Reading a minibinder interface on an MBL fold metallo-hydrolase, one variant at a time

The residue to look at first on this target is a histidine near the start of its first helix, next to an aspartate, in the kind of stretch that MBL fold enzymes typically use to hold metal. The target is an MBL fold metallo-hydrolase from Bacillales, possibly one domain of a longer protein, and the binder is a 70-residue minibinder.

Target sequence: MSFDKLKAVILTHHDVDHIGCLPEILQECGDHIKVYAHELDKPYIQGEIPLLKDSHLVHRPKGKVDDTLIDGQELPFCGRIHVIHTPGHTPGHISLYLRQSKTLIAGDSMYSVSGVLGGIHVPTTPDMDAARLSLKKYLDLDIASVVCYHGGLSNVHVNDQILGLSGELIYSELKQPRK

Starting design: MRRRLSFLTLIFDNGDDDDDDDKLVVLEIIDDDDDEVTLRVRVVDGGGKPVLSTEWRLIRRGGSLYLVEV

A model of the two together, with the target as the first chain:
């Protein structure tokens, strides 16, 4: 694949490991691509405010966001991409549902290990209540495959896996009462 | 060498403006050495093809960048 054919970058959220190559991509391709992100993460991505999880990093990657995304927006790529606002990991975290392939790009809303979904990564999720509500948005989708940024592809009984994780998350809340 | 992990969703034009043939790529950069970058790439096709998790290389050819399957 040639980067001369790159037409868009979609940033799921603003964490440093997800924007790290944005300056280099913009240097190589910035004259012919559009950068998309949720409006709530845009100020972080553009370097207007410190990164939520790494606020001590002064010299960190940043880049322009050309177009902002909102929950339920449809993008004219790969047939049709359905944008889902899935906050919790960051305020502007989004997931992408590719309607034709029934593929969920989950970003960091879930992790996986060797093809098995692991759910929410608690240590890196500042707003667990938002993150739990976000996972429930997936229960209304017919999903054949999930791509987690950390851990990769899960494509065996993923609707059942997500349902089970929703049950485990509810069970974990009851075992660990809120303070 | 400064190492940066990067997890990006990239949309590549597949030569048709109707957008049905666009490729979505999830990129993970894995630094193997100073002269060559190894990537974990997941190619997602808008045409209902299966999602693949394969190893790719980032190469420069004639001043342009390419992703090439290993």
């Amino acid at each position: 694949m040639s980067f001369d054919k790159l037409k868009a970058v979609i940033l799921t959220h603003h964490d440093v490991d997800h924007i790290g190559c944005l300056p280099e991509i913009l240097q190589e391709c910035g004259d012919h691509i559009k950068v998309y992100a949720h409006e709530l993460d845009k100020p972080y991505i553009q370097g207007e405010i410190p990164l939520l999880k790494d606020s001590h990093l002064v010299h960190r990657p940043k880049g322009k966001v050309d177009d902002t995304l909102i929950d339920g927006q449809e993008l004219p790529f790969c047939g049709r991409i359905h944008v889902i606002h899935t906050p919790g990991h960051t305020p502007g975290h989004i997931s992408l549902y590719l309607r034709q392939s029934k593929t969920l790009i989950a970003g960091d809303s879930m992790y996986s290990v060797s093809g098995v979904l692991g759910g929410i990564h608690v240590p890196t999720t500042p707003d667990m209540d938002a993150a739990r509500l976000s996972l429930k948005k997936y229960l209304d989708l017919d999903i054949a495959s999930v791509v987690c940024y950390h851990g990769g592809l899960s494509n065996v009984h993923v609707n059942d896996q997500i349902l089970g994780l929703s049950g485990e998350l509810i069970y974990s809340e009851l075992k660990q009462p809120r303070k | 060498m400064r190492r940066r992990l990067s997890f990006l969703t990239l949309i590549f034009d597949n030569g048709d403006d109707d957008d049905d043939d666009d490729k979505l790529v999830v990129l993970e950069i894995i630094d193997d050495d100073d002269d060559e970058v190894t990537l974990r790439v997941r190619v997602v096709d808008g045409g209902g093809k299966p999602v693949l998790s394969t190893e790719w290389r980032l190469i420069r050819r004639g001043g342009s960048l390419y992703l090439v399957e290993v």

That histidine is the target's H18, and the aspartate is D17. Beside them runs an edge made of the target's first residues, M1 to I10. The binder lays its first strand, S6 to F12, along this edge, pairing backbone to backbone with D17, I10, A8 and K7. Its last strand, around L65 and L67, pairs with F3 and M1. An acidic loop, D19 to D22, reaches the target's K7 and G79, while V26 and V44 cover a greasy patch that includes L98, I105 and V147.

Everything below is computed, not measured: each verdict comes from how a structure prediction model scores the interface, and no assay stands behind any of them. Each variant is compared with the working design, meaning the best one so far.

The first variant carries I11F and V26E. In the starting design, I11 sits mid-strand, pairs with the target's K7 and A8, and packs against K7, A8, I10 and F77. V26, on the second strand, packs against I105, V147 and Y149. The pair ranks far worse, and the working design stays put. The model settles on no reliable placement, so there are no new contacts to read. A charged glutamate among greasy neighbors is a likely problem, but the two substitutions can't be separated.

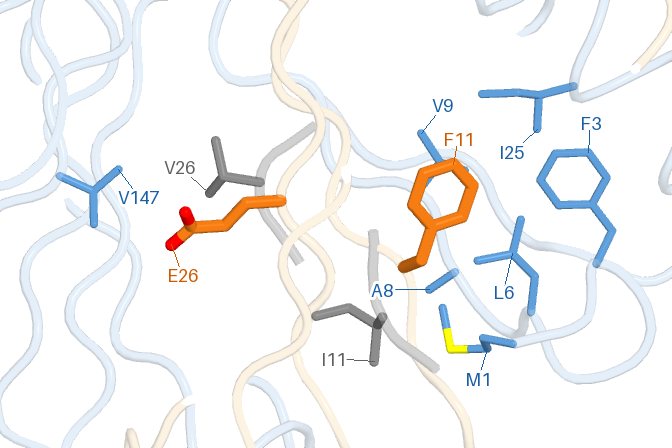
Close-up of I11F and V26E, with the old side chains gray, the new ones orange and the target's residues, among them A8, V9 and V147, blue. Here and below, any dashes link polar atoms that lie close in one sampled model; the text follows the consensus of the predictions, so the two can differ.

Next come D13W and L65Y. D13, just past the first strand, pairs through its backbone with the target's K5. L65, on the last strand, pairs with F3 and packs against F3 and E28. By the model, this variant is far less likely to bind, and it is dropped. Again the predicted pose is too uncertain to show what the new residues do. Both are much bulkier than what they replace, which may be the trouble, though either one could be responsible.

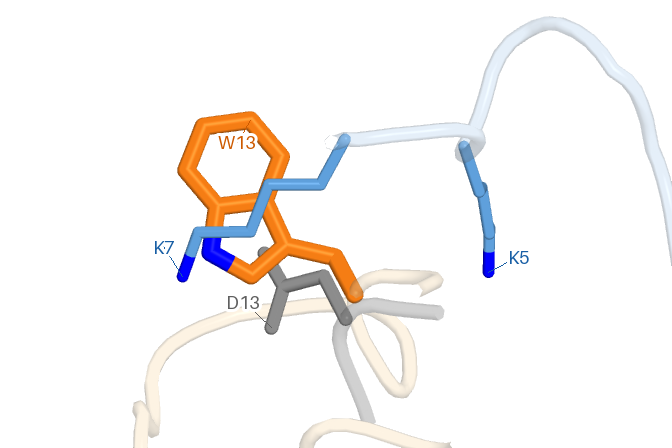
Close-up of D13W near the target's K5 and K7.

Another variant combines L10R with R42T. L10 packs against the target's F3, L6 and V9; R42, on the third strand, only grazes V147 and the G151 to L153 stretch. Together they are predicted to impair binding, plainly though not drastically, and the working design is unchanged. No dependable contacts emerge for either new residue. A positive charge replacing a greasy leucine is the likelier cost, given how little R42 was touching.

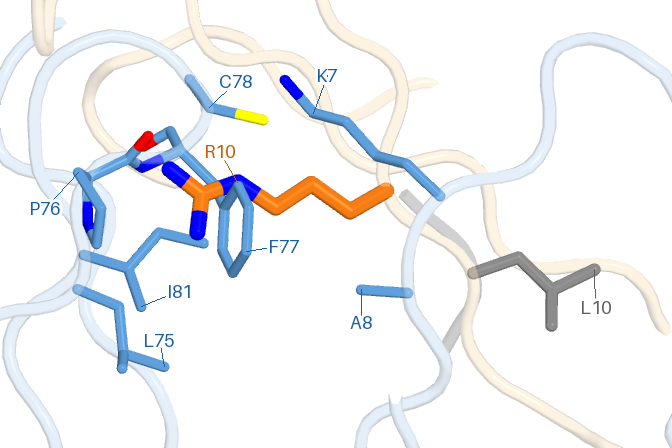
Close-up of L10R, with the variant laid onto the earlier design's pose and target residues including K7, A8 and F77 drawn.

S6G and I11A are tried together. The side chain of S6 makes a hydrogen bond to the backbone of the target's C21 and also packs on that residue; I11 has the pairing and packing already described. The variant ranks far worse and isn't kept. The interface can't be read with confidence. Still, glycine has no side chain to make that hydrogen bond, and alanine offers much less surface than isoleucine, so both probably cost something.

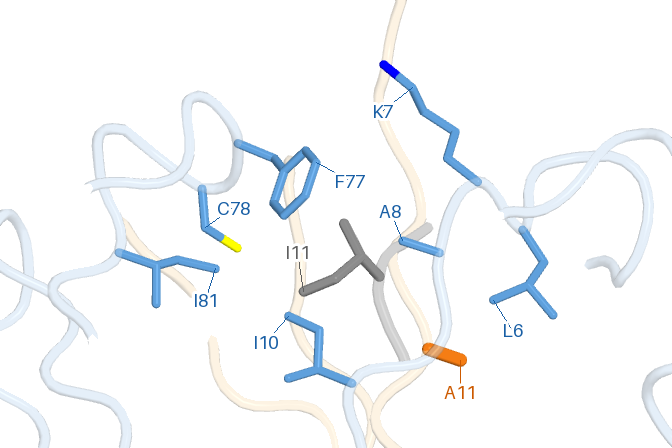
Close-up of I11A, with target residues including K7, A8, I10 and F77.

V43F and K49F put two aromatics at the binder's margin, where V43 only brushes the target's M1 and K49 only brushes S101. The model sees essentially no difference, so the working design carries on. F43 now packs against T103, I105 and V147, while F49 finds no stable partner. Nearby, V44 loses its packing on L98 and T103, and D45 picks up L98 and a hydrogen bond to S101. Contacts gained and lost may simply offset each other.

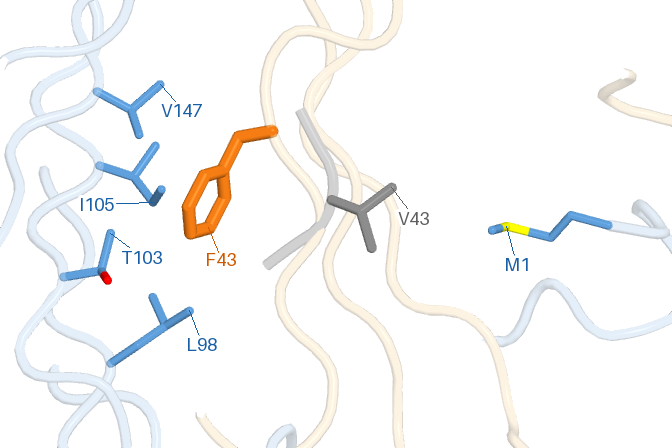
Close-up of V43F beside the target's L98, T103, I105 and V147.

G46E is a single substitution in the loop after the third strand, where G46 has only slight contact with the target's C78 and Q100. The ranking is about level, so nothing is carried forward. E46 makes no lasting contact of its own, which fits a neutral result. Around it, L24 gains packing on C78, and V44 trades L98 for V147.

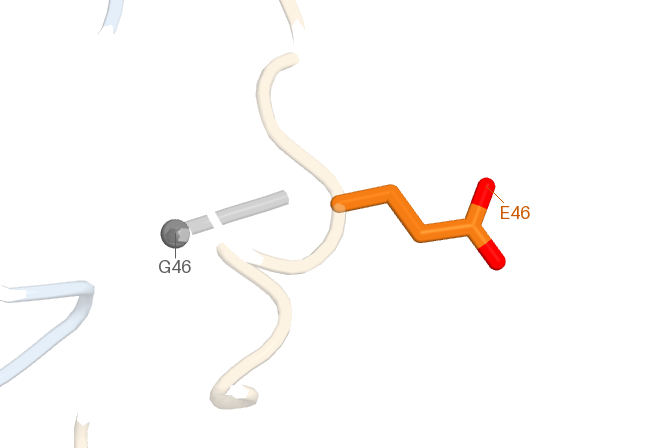
Close-up of G46E, with the old binder laid onto the new pose; no target residue is close enough to be drawn.

D20Y and G46H come as a pair. D20, in the acidic loop, packs on the target's G79, and G46 is as before. Predicted binding hardly moves, and the working design remains. Both new side chains reach Q100: Y20 packs on it and hydrogen-bonds to it while keeping G79, and H46 adds a hydrogen bond of its own. Extra polar contacts at this rim seem to be worth little to the model.

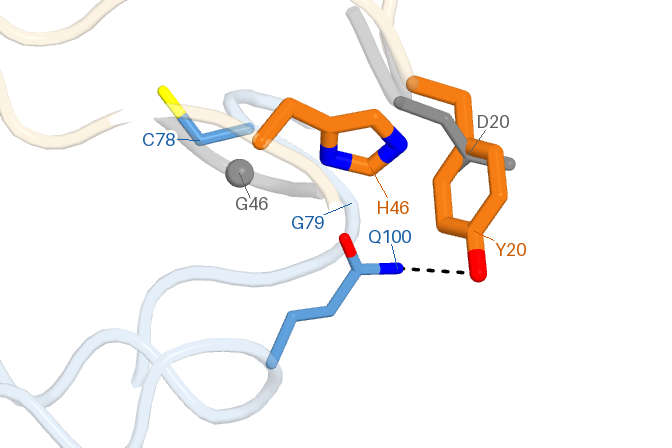
Close-up of D20Y and G46H at the target's C78, G79 and Q100.

L5K and G46P follow. L5, just ahead of the first strand, lies loosely near the target's V16, D17 and G20; G46 still has only its light touch on C78 and Q100. This variant ranks better, and both substitutions enter the working design. K5 stays loosely placed, now near D17 and H150, while P46 packs on C78. D20 also gains a backbone hydrogen bond with G79, though T9 loses its packing on I10. A positive charge near acidic D17 may help, but the pair leaves the credit unassigned.

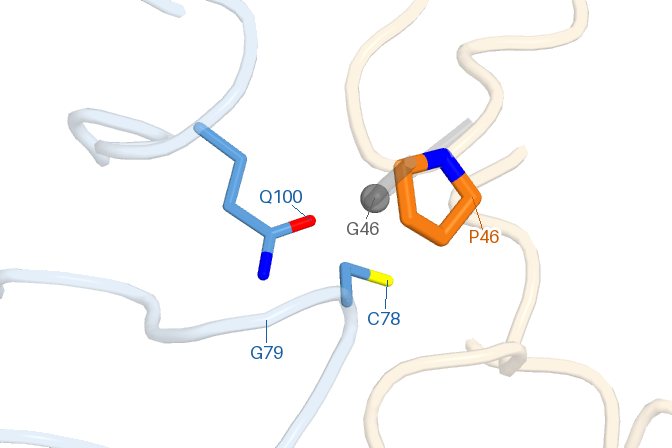
Close-up of G46P near the target's C78, G79 and Q100.

D20F is tested alone. In the working design, D20 both packs on the target's G79 and pairs with it through the backbone. The outcome is a near tie, so D20 stays. F20 keeps both interactions and adds packing on Q100, while D19 gains packing on F77. Since the backbone pairing doesn't depend on the side chain, this position appears tolerant.

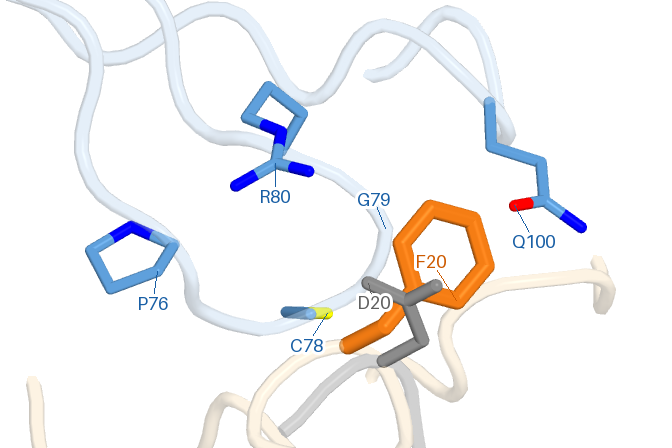
Close-up of D20F with the target's P76, C78, G79, R80 and Q100.

V26L and L65W revisit two positions. V26 packs against the target's I105, V147 and Y149; L65 pairs with F3 and packs on F3 and E28. Predicted binding drops sharply, and neither substitution is kept. With no trustworthy pose, the new contacts are unknown. Both replacements are larger and still mostly greasy, so size is a more natural suspect than polarity, without showing which one matters.

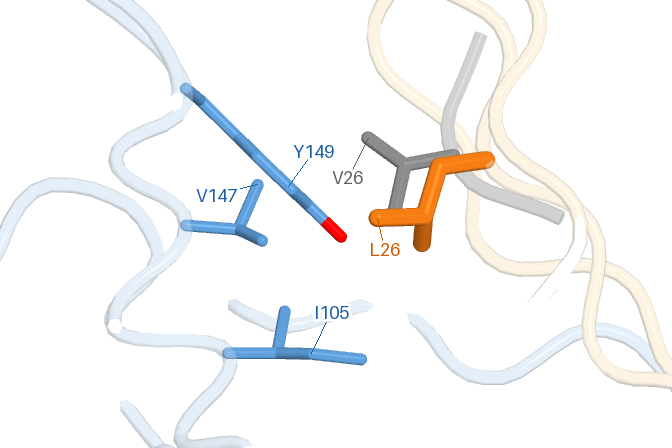
Close-up of V26L beside the target's I105, V147 and Y149.

L8I is a lone change in the first strand, where L8 packs on the target's I25. By the model, the variant is more likely to bind, and I8 joins the working design. I8 packs on V9 and L11 as well as I25, although S6 loses its packing on C21. The added greasy contact is a reasonable explanation, and here no second substitution clouds the credit.

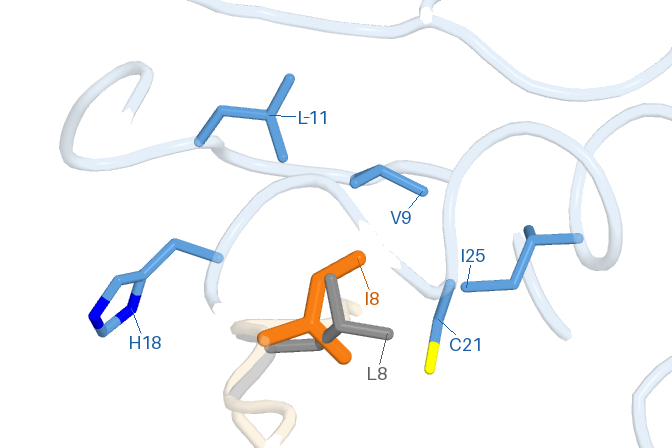
Close-up of L8I among the target's V9, L11, H18, C21 and I25.

The next variant has I8A and L67F. I8 packs on the target's V9, L11 and I25; L67 pairs with M1 through its backbone and packs on M1 and F3. It falls far behind the working design, which is retained. A8 loses all three partners and only skims Y149. F67 still packs on M1 and F3, but the backbone pairing with M1 is gone. Alanine is probably too small to fill the space, though L67F may share the blame.

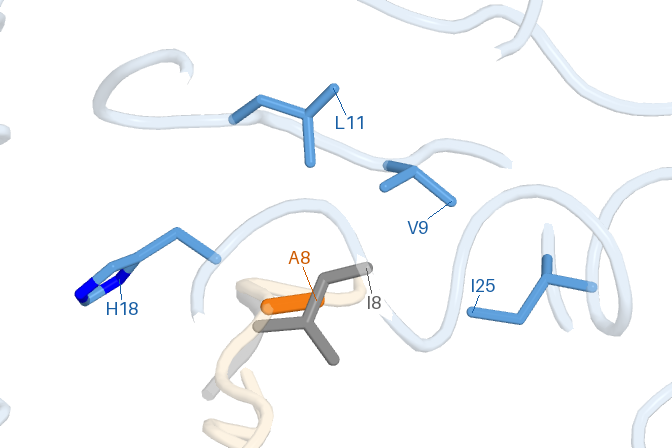
Close-up of I8A with the target's V9, L11, H18 and I25.

Y66Q and L67F change neighbors on the last strand. Y66 packs on the target's S2, and L67 holds M1 and F3 as described. Binding is predicted to be much weaker, so both are left out. Q66 has no steady contact, and F67 keeps F3 but loses M1 entirely, including the backbone pairing. The salt bridge from R60 to the target's E28 disappears too. Losing the strand's end is a plausible cause, shared between the two.

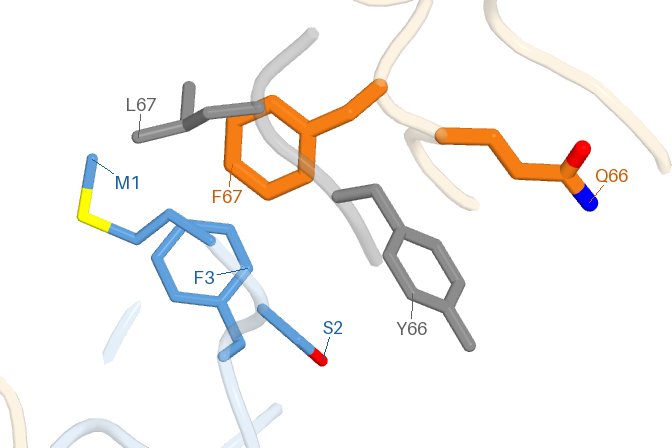
Close-up of Y66Q and L67F at the target's M1, S2 and F3.

F12D is combined with E28Q. F12 packs against the target's M1, S2, F3, K5 and L6, whereas the binder's E28 has only marginal contact with Y149. The variant ranks far worse, and the working design is untouched. No confident interface is predicted. Swapping a large aromatic for a small charged residue probably does most of the damage, though the pairing leaves that unproven.

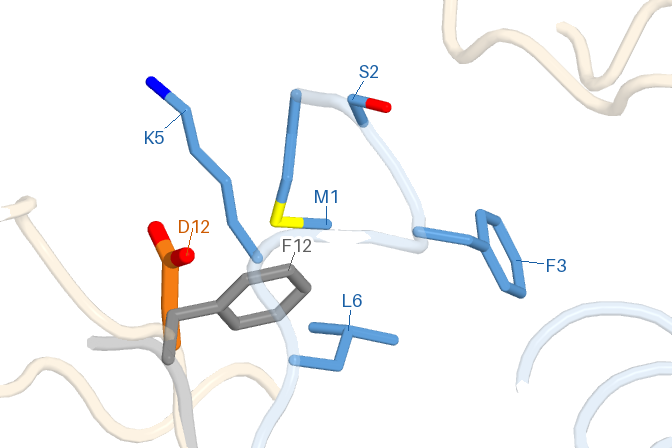
Close-up of F12D with the target's M1, S2, F3, K5 and L6.

F7I and D13S are paired next. F7 pairs with the target's D17 and packs on H18, Y149 and H150. D13 pairs with K5 and packs on K5 and K7. This combination is predicted to improve binding, and both substitutions are carried forward. I7 keeps the D17 pairing, gains a backbone hydrogen bond to H18 and gives up H150; S13 keeps everything D13 had. The contacts don't clearly explain the gain, or say which substitution earns it.

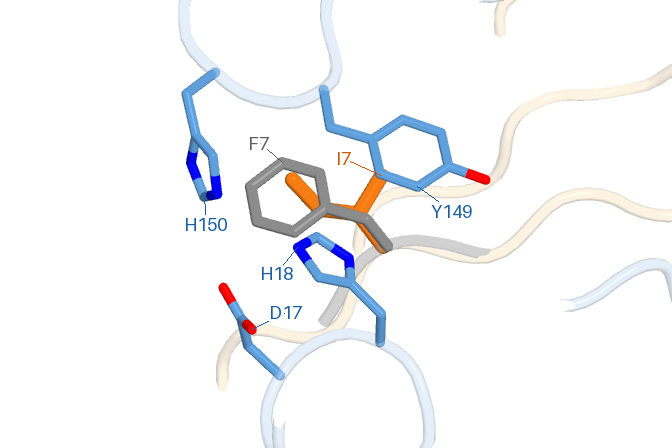
Close-up of F7I with the target's D17, H18, Y149 and H150.

R3G and L58I sit far apart in the binder's sequence. R3, near the front end, only skirts the target's E24, while L58, on the fourth strand, packs on F3. The pair ranks worse, and the working design holds. Neither new residue has a steady contact, and L67 loses its packing on F3 as well. Weaker greasy cover over F3 is a likely reason, but R3G can't be cleared.

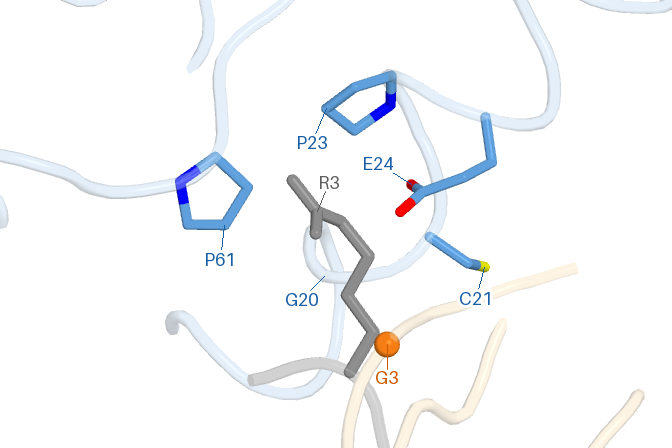
Close-up of R3G near target residues including G20, C21 and E24.

I7F and F12Y bring aromatic residues to both ends of the first strand's contact. I7 pairs with the target's D17, hydrogen-bonds to H18 through its backbone, and packs on H18 and Y149; F12 packs on M1, S2, F3, K5 and L6. The model puts this variant far below the working design, which stands. F7 regains H150 but loses the H18 backbone hydrogen bond, and Y12 drops S2 and F3. Tyrosine's added polarity may suit that greasy spot poorly, yet either change could be at fault.

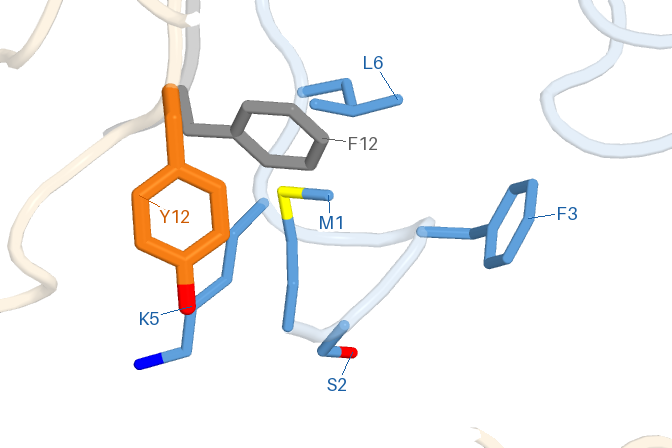
Close-up of F12Y with the target's M1, S2, F3, K5 and L6.

The best design overall is therefore the one carrying L5K, F7I, L8I, D13S and G46P, and it ranks far better than the start.

Final design: MRRRKSIITLIFSNGDDDDDDDKLVVLEIIDDDDDEVTLRVRVVDPGGKPVLSTEWRLIRRGGSLYLVEV

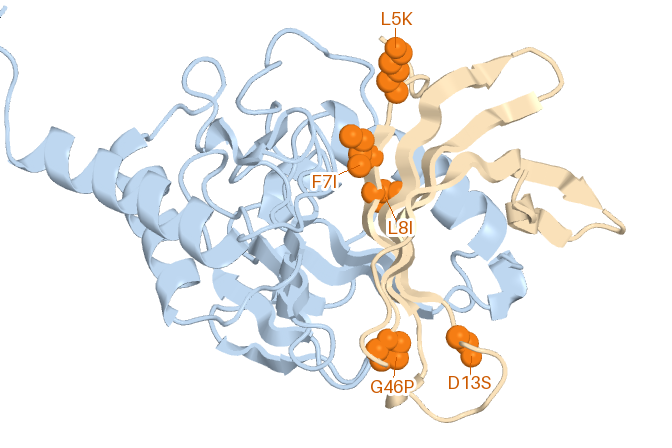
The whole final complex, with the target pale blue, the binder pale orange and the side chains that differ from the start shown as orange spheres.

What does this target want from a binder? The predictions favor a first strand paired along the target's K7, A8, I10 and D17, with greasy side chains of the right size. Position 8 has the clearest evidence: isoleucine beats leucine on its own, and alanine appears in a variant that fares far worse. Isoleucine at 7 belongs to an improving pair, and returning to phenylalanine is part of a failing one. At 11, isoleucine looks safest, since both phenylalanine and alanine occur in poor variants. At 12, keep phenylalanine over the target's M1, F3 and L6; aspartate and tyrosine both turn up in large losses. Leucine at 10 and 58 also looks worth keeping.

On the other strands, the predictions favor valine at 26, and leucine at 65 and 67, where backbone pairing with F3 and M1 anchors the end. Every variant that changes these three does badly, but always with a partner substitution, so the individual costs are uncertain. Position 13 accepts serine in an improving pair, while tryptophan there belongs to a failing one. The acidic residues D19 and D22 form salt bridges with the target's K7 and are sensible to keep, though neither was tested. The rim at 20 and 46 is forgiving: new contacts with Q100 bring no clear gain, and proline at 46 is favored only alongside L5K. What to avoid, on this evidence, is charge buried in the greasy contacts, oversized aromatics on the pairing strands, and side chains too small to fill the space they inherit.